# Designing a minibinder against a DUF2750 domain-containing protein

Our target is a DUF2750 domain-containing protein: MFPETVTPSLSEAVLLQAAKLTPEERLELFLQYVGKANALWTLAGESGFIMLEPEDESSEDNIGALLPIWPHQDLIGLWSRAQETGASPTSIDLEDFINTWLPGLATNDVALVVCPVGEDQTGMVLSANELLQSLTEEAR

We start from this 72-residue minibinder: NIRYDKNLTKKEAEELREELKKEFIEELKKEKDPNAKGLLVVILKYKDENGKERKLRHAFYYKNGEESGAYQ

Predicted complex (target, then binder):
Amino acid sequence: MFPETVTPSLSEAVLLQAAKLTPEERLELFLQYVGKANALWTLAGESGFIMLEPEDESSEDNIGALLPIWPHQDLIGLWSRAQETGASPTSIDLEDFINTWLPGLATNDVALVVCPVGEDQTGMVLSANELLQSLTEEAR
Amino acid sequence: NIRYDKNLTKKEAEELREELKKEFIEELKKEKDPNAKGLLVVILKYKDENGKERKLRHAFYYKNGEESGAYQ
Repeated sequence: MFPETVTPSLSEAVLLQAAKLTPEERLELFLQYVGKANALWTLAGESGFIMLEPEDESSEDNIGALLPIWPHQDLIGLWSRAQETGASPTSIDLEDFINTWLPGLATNDVALVVCPVGEDQTGMVLSANELLQSLTEEAR
Repeated sequence: NIRYDKNLTKKEAEELREELKKEFIEELKKEKDPNAKGLLVVILKYKDENGKERKLRHAFYYKNGEESGAYQ
């Protein structure tokens, strides 16, 4: 069972349970947990925060990227591609995410992939405006 | 932040990225708010050594005139 309170680390049993959730369940988990933690996690390296190529074909328009995000840093290790990036888990304050990141990501056509796990997987993909709306509704 | 669609080499794309970062931080410094924050998204197309099209995709978060969250 995923912790109901903010914890600095997750047990192996919790990690295994999280890895079995559907993308929709991981999105719900993300929304609930980040509201309590007031922060979320992504990956950053020497050249800034890492973004991924979209899986869909917008091949003619080269604007577009996905920002991977997680509710807890320990979940990043469940994503098989995390090690290949050479980047480190980096937190983003939820207030900064809502007020600066999501508006900027929306303007640049960057969507979010929420809590990707597994070998070749993705989580739910939301536009920045869709995620902003969901975070705002959760916080009421 | 939408400067792309040239036949850039990787080195040229990296140089443009750094120029865009410099310009962005200079614009933030013009704001009088000491808590000025900004997100810069850089997506630049280039050709690698084998002629294959590649893209740089990086985001930079700035807070108080300094880059925040990046590994040193």

All structures and binding effects here are computed rather than measured, so they could be mistaken.

## The second strand and the target's M51 loop

Our first candidate is N1S/E19K/R57P. In the binder, N1 grazes target N108, and the helix residue E19 has no lasting partner. R57, on the second strand, lies against target M51, E53 and A65 and forms a salt bridge with that glutamate.

So here's the deal with this variant: it is predicted to bind the target worse than the parent sequence, our best design so far. P57 keeps target M51 and A65, the salt bridge passes to binder R54, and binder V41 loses target M51. The shorter side chain may cost something in this setting, but we cannot separate it from the other mutations.

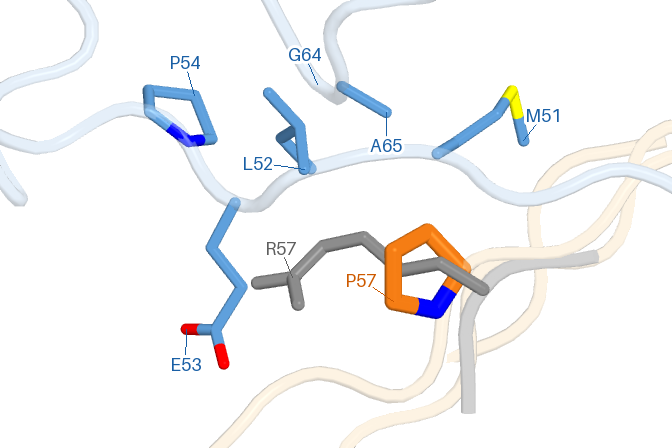
R57P beside target M51, E53 and A65, with the old side chain in gray, the new one in orange and target residues in blue. Throughout, dashed lines are the polar contacts of just the one model drawn; the text counts only contacts that most of the models share.

Next, N1Y/E53Q/R57V replaces the same asparagine and arginine, along with the binder's own E53, which has no regular target contact. The mutations compromise predicted affinity, so the parent sequence stays. Y1 skims target T107 and N108, V57 reaches only target M51, and binder V41 again loses that methionine. Thinner coverage of this loop is a plausible cause, though no mutation is tested alone.

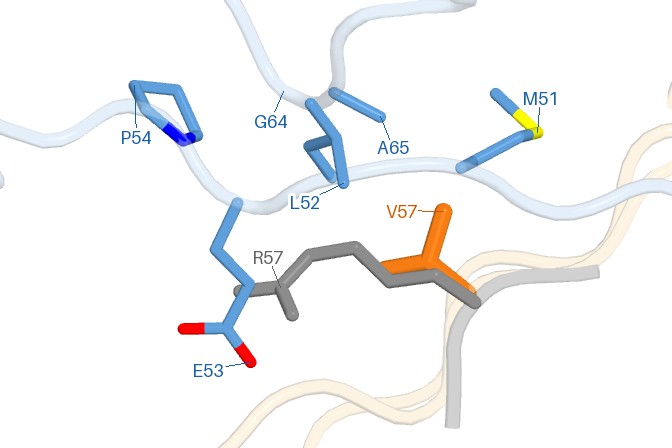
R57V beside target M51, E53 and A65.

## The sheet face and the target's helical surface

Now consider K37Q/V41H/E53S/K63W. Binder K37 forms a salt bridge with target D96, and binder K63 pairs with target D93 and D96. V41, on the binder's first strand, rests against target M51 and N108, while binder E53 is unengaged.

The modelled complex is likely far looser than with the parent sequence. The binder finds no reliable placement, so we have no new contacts to read. Removing both lysines from an acidic patch could be responsible, as could putting a polar ring beside a methionine.

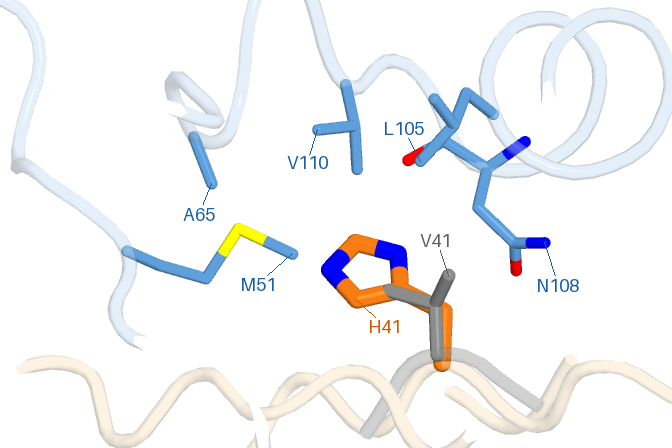
V41H with target M51, L105, N108 and V110.

K37Q/V41K/V42F/F60L changes K37 and V41 again. It also replaces binder V42, which just brushes target M51, and binder F60, which lies over target S47 and G48. Swapped into the parent sequence, these changes severely impair predicted binding, and the docking geometry becomes uncertain. A lysine at position 41 would bring charge into largely nonpolar surroundings, which is one possible penalty among several.

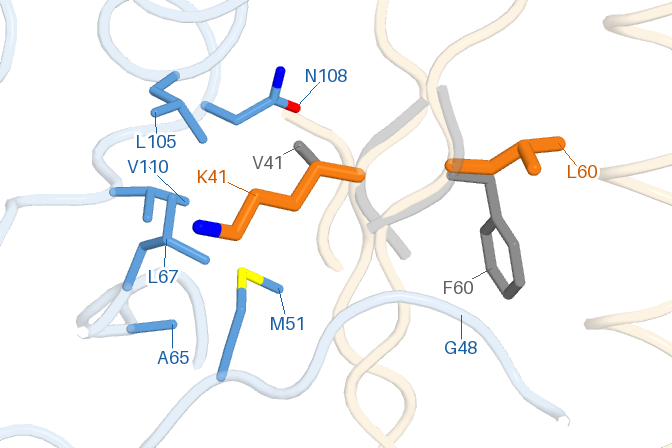
V41K and F60L, laid onto the earlier design's pose, near target G48, M51, L105 and N108.

With N1E/L39H/A59L/E67Q we reach the middle of the sheet. Binder L39 nestles against target W101, G104 and L105. Binder A59 makes a backbone-to-backbone hydrogen bond with target F49 and touches M51. The binder's N1 and E67 only skim target N108 and G48, respectively.

In the prediction, this combination seems to diminish affinity sharply, and no dependable arrangement emerges. Histidine may suit the hydrophobic patch poorly, and leucine may be too bulky where the two backbones meet.

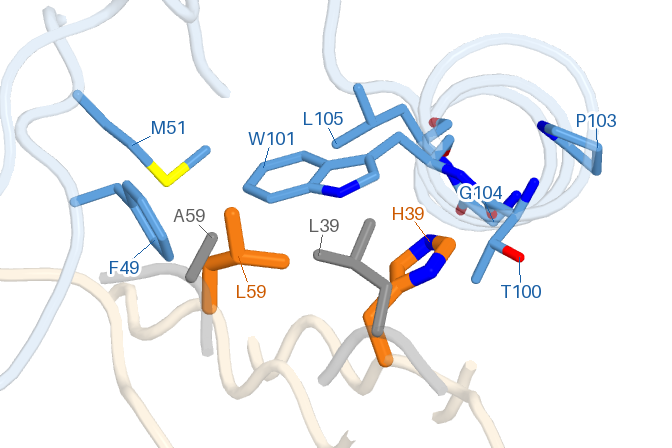
L39H and A59L with target F49, M51, W101 and L105.

L39I/K45H/F60Y alters the leucine beside target W101, the phenylalanine over target S47 and G48, and a lysine that grazes target N62. Here's the deal with this one: it is expected to bind worse.

I39 keeps the same neighbours, H45 has no stable contact, and Y60 adds a hydrogen bond to the backbone of target S47. Binder K55 even gains a salt bridge with target E53. These contacts do not explain the loss, and they remind us that a busier interface need not be a better one.

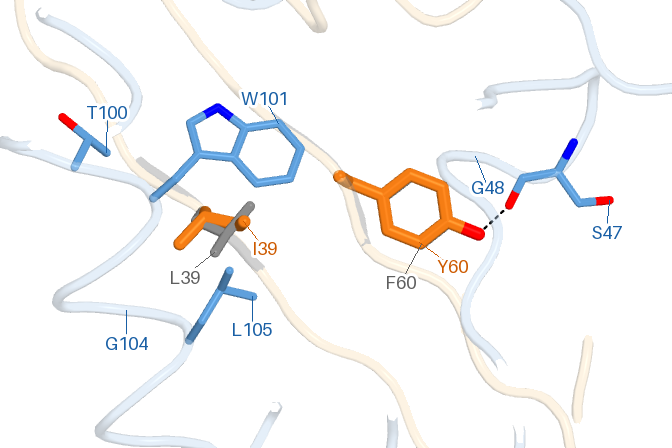
L39I and F60Y with target S47, G48, W101 and L105.

K37L is a single mutation of the loop lysine that pairs with target D96. It compromises predicted affinity for the target. The leucine makes only glancing contact with target D96 and T100, and the salt bridge is gone. We can infer that this polar spot prefers a side chain able to make polar interactions.

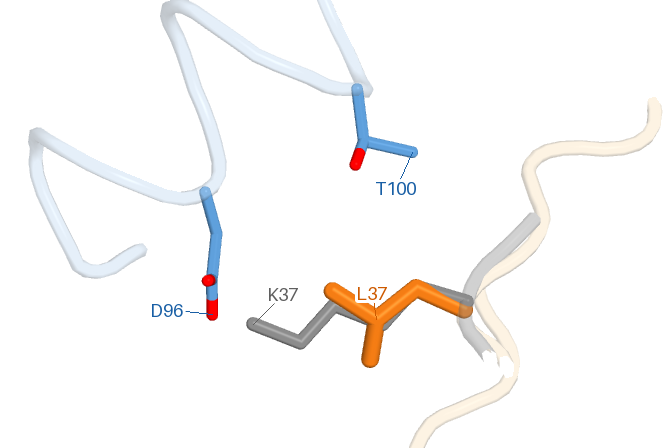
K37L beside target D96 and T100.

## The rim and the target's S47 loop

Y4V changes a binder loop residue with no persistent target contact. The modelled complex is likely no different in strength from that of the parent sequence, which we keep. Valine does not engage the target either, and although binder N1 picks up a hydrogen bond to target N108, it brings no evident benefit. The tyrosine ring appears dispensable.

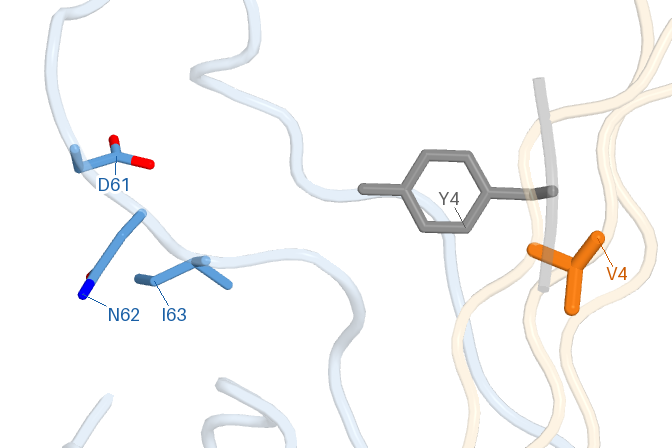
Y4V with target D61, N62 and I63.

L39I/H58Y/A59T revisits the leucine at target W101 and the alanine paired with target F49. It also replaces binder H58, which leans on target S47 and hydrogen-bonds to its backbone. Put into the parent sequence, these changes greatly impair computed binding, leaving no trustworthy bound structure. A branched threonine might crowd the close approach at position 59, but L39I has already appeared in a losing candidate, and H58Y could contribute too.

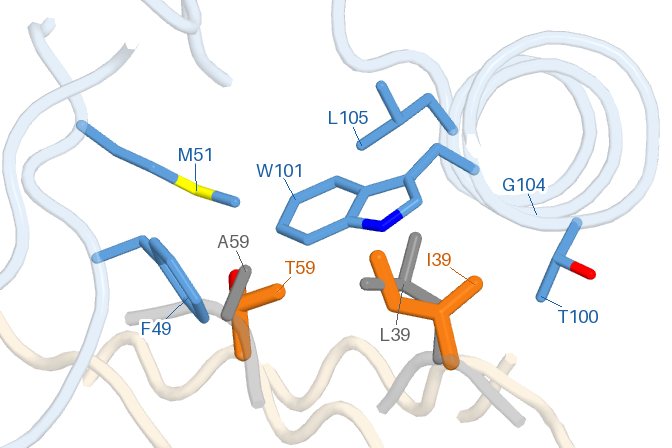
L39I and A59T with target F49, M51, W101 and L105.

K37E/R57M/H58N replaces the binder's salt-bridge partners for target D96 and E53, plus the histidine at target S47. Together they seem to leave predicted affinity intact, and the parent sequence stands.

E37 puts a negative charge near target D96, but it also hydrogen-bonds to T100, which leucine cannot do. M57 lies along target M51, L52 and E53, and N58 preserves the bond to the backbone of target S47. These contacts may offset the lost charge pairs, so neither salt bridge looks indispensable.

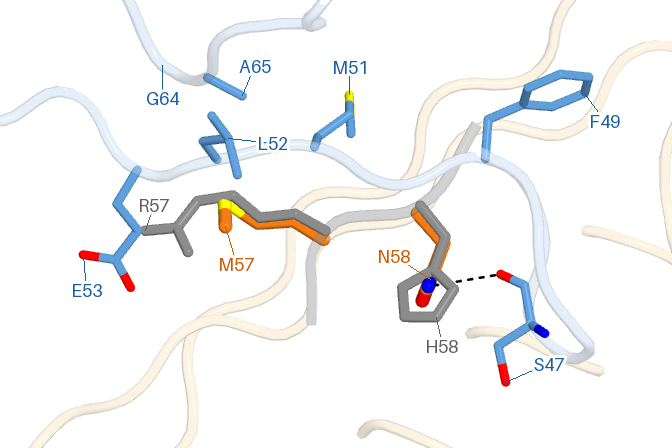
R57M and H58N with target S47, M51, L52 and E53.

K21R takes us to the binder's helix, where the lysine has no steady hold on the target. So here's the deal with K21R: it is predicted to bind better, and it becomes the parent sequence.

R21 hydrogen-bonds to the backbone of target E46, and nearby binder R17 gains a hydrogen bond to target S47, although binder R57 loses its salt bridge. Arginine keeps the charge while offering more reach and more hydrogen-bond donors, which probably lets the helix fasten onto this loop.

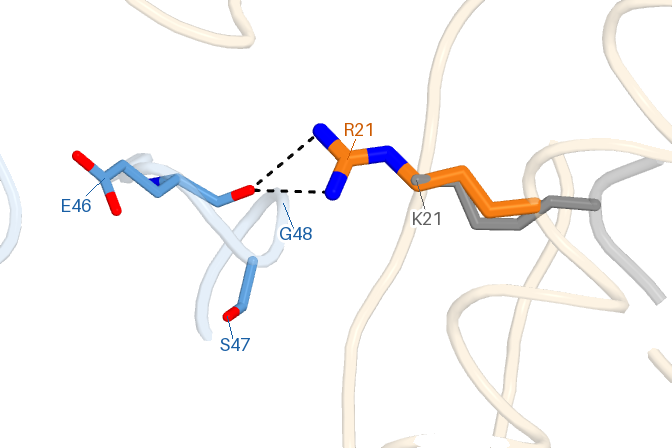
K21R beside target E46, S47 and G48.

On that background comes R17H/V41L/H58T/A70N. Binder R17 and H58 both meet target S47, binder V41 sits against target M51 and N108, and binder A70 brushes target G45. The mutations badly compromise predicted affinity, and the binder's position cannot be assigned with confidence. Histidine may be too short to keep the helix's hydrogen bond. Each replacement of V41 has also come with a large loss, hinting at a snug site, though always alongside other mutations.

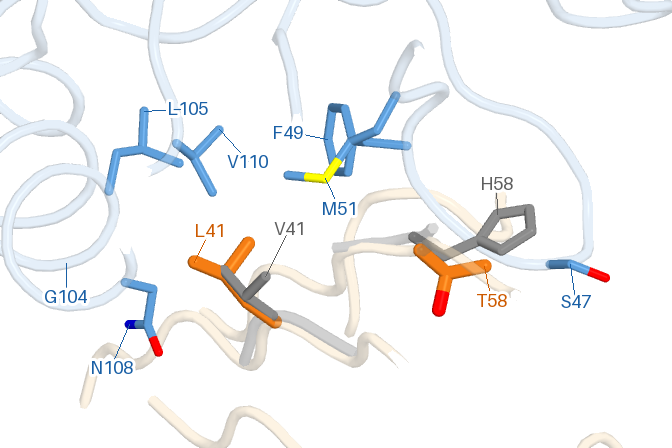
V41L and H58T with target S47, M51 and N108.

In N1K/G38Y/F60S, the binder's N1 and G38 start out in light contact with target N108 and T100, respectively, and its F60 covers target S47 and G48. The computed complex is likely much looser than with the parent sequence, and it has no well-defined geometry. Tyrosine may not fit where glycine sits, and serine gives up the broad ring that lies over the target's loop. Either could matter.

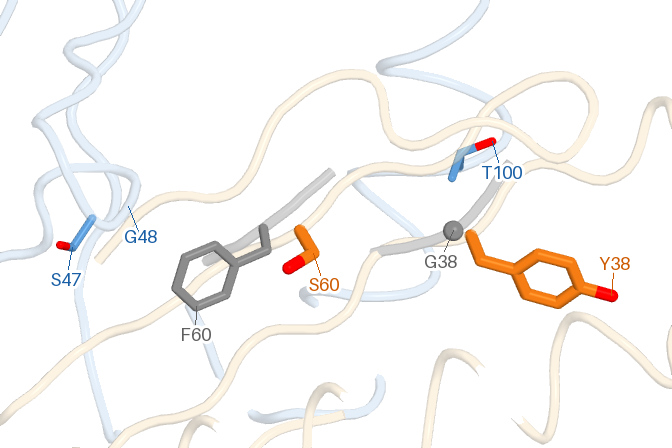
F60S and G38Y with target S47, G48 and T100.

## Along the strands, from target P54 to T100

K55R/R57P/H58N/Y61F runs along the binder's second strand. In the parent sequence, K55 has no regular partner, and R57 touches target M51, E53 and A65 while bonding to the backbone of G64. Binder H58 rests on target S47. Binder Y61 hydrogen-bonds to target D96 and lies against D96, T100 and W101.

Swapped in together, these changes boost predicted binding, and we carry all four forward. R55 makes a backbone hydrogen bond to target E53, rests against P54, and bonds to the backbones of target I63 and G64. P57 fits against target M51, L52 and A65, N58 bonds to the backbone of target S47, and F61 keeps the ring's contacts. Binder R54 also gains a salt bridge with target E53.

Notice that R57P also appears in our first candidate, which loses. Its effect may depend on its neighbours, with R55 perhaps now anchoring this stretch, but no candidate isolates that contribution.

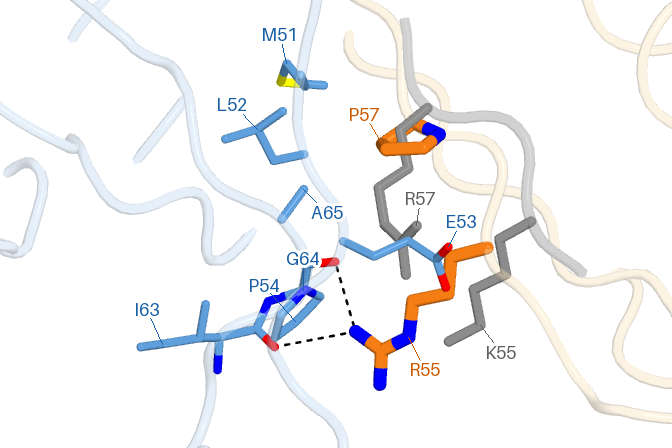
R57P and K55R with target M51, E53, P54, I63 and G64.

F61Y puts the hydroxyl back on the ring that meets target D96, T100 and W101. It seems to leave modelled affinity unchanged, so F61 stays. The hydrogen bond to target D96 returns, while binder A59 loses a contact with target W101. The ring probably does the useful work, with the hydroxyl largely trading a bond to water for one to aspartate. This also suggests that Y61F does not drive the preceding gain.

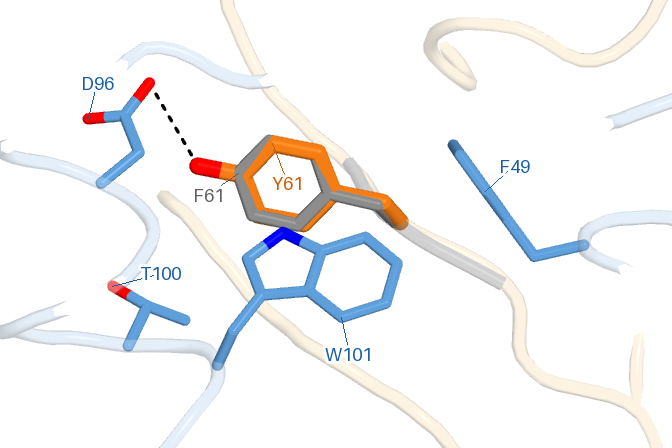
F61Y with target F49, D96, T100 and W101.

Next is N1S/G38A/S68Q. Binder N1 now has no lasting contact, while binder G38 and S68 only graze target T100 and F49, respectively. Here's the deal with this variant: it is predicted to bind better, and it becomes the parent sequence.

The contacts are essentially unchanged and do not account for the gain. Alanine might steady the first strand by restricting a flexible glycine position, but that is conjecture, and the credit belongs to the set.

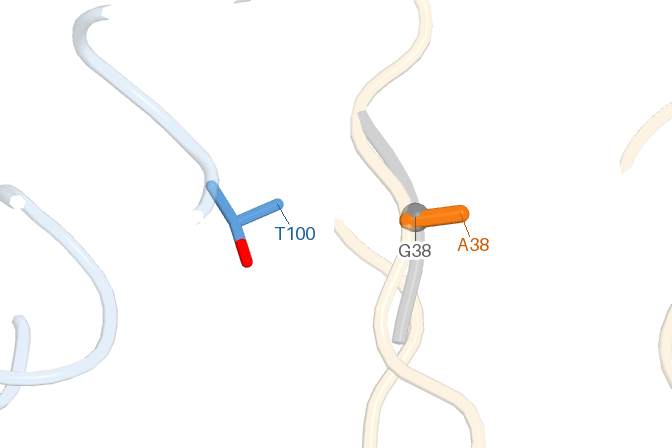
G38A beside target T100.

Now take R21H/P57Y/A59I/Q68M. Binder R21 holds the backbone of target E46, and P57 sits against target M51, L52 and A65. Binder A59 pairs with target F49 and touches M51, while binder Q68 skims that same phenylalanine. The mutations strongly compromise predicted affinity, so we keep the parent sequence.

H21 lets go of the target, and binder R17 loses its bond to target S47. Y57 bonds to the backbone of target G64, and I59 keeps its backbone pairing while touching target F49, M51 and W101. Yet binder I43 loses target A65, and binder R54 loses its salt bridge. Releasing the helix while wedging larger side chains into the interface may outweigh the local gains.

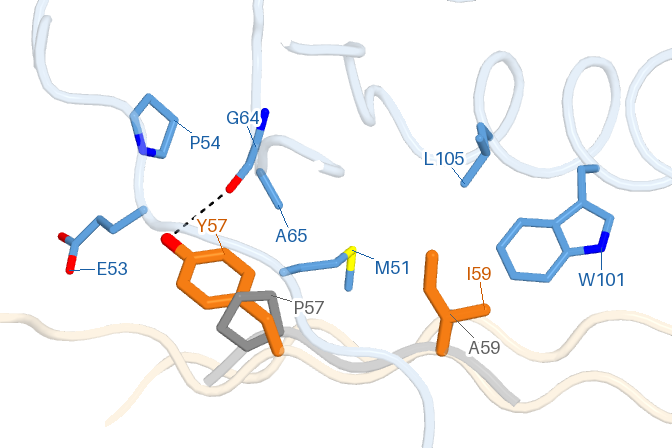
P57Y and A59I with target M51, E53, G64, A65 and W101.

## The whole interface

The best design carries N1S/K21R/G38A/K55R/R57P/H58N/Y61F/S68Q. It is predicted to bind far better than the starting design, and its interface is modelled with confidence.

Here is its sequence: SIRYDKNLTKKEAEELREELRKEFIEELKKEKDPNAKALLVVILKYKDENGKERRLPNAFFYKNGEEQGAYQ

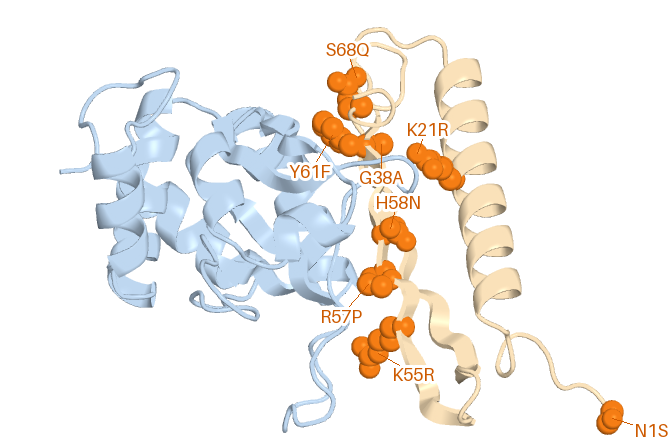
The final complex, with the target in pale blue, the binder in pale orange and side chains that differ from the start as orange spheres.

So what does this target want? At the centre, the predictions favor a binder strand that hydrogen-bonds to the backbone of target F49, with a small alanine at position 59. Around it they favor nonpolar side chains: leucine at 39 against target W101 and L105, valine at 41 beside target N108, and phenylalanine at 60 over target S47 and G48. Position 61 takes phenylalanine or tyrosine about equally.

Along the target's loops, the predictions favor polar side chains that reach exposed backbone. Binder R21 at target E46 is the clearest case, supported by binder R17 at target S47. The binder's R55, P57 and N58 are favored as a group. Positive residues complement the acidic edges, with binder K37 and K63 facing the patch of target D93 and D96, and binder K52 and R54 pairing with target D56 and E53, although some salt bridges can be traded for other contacts.

The predictions argue against leucine at binder position 37 and, on evidence from combined mutations only, against enlarging A59, replacing L39, V41 or F60, putting a bulky ring at 38, or shortening the helix arginines. They favor keeping the compact centre of the sheet and adding hydrogen bonds around its edges.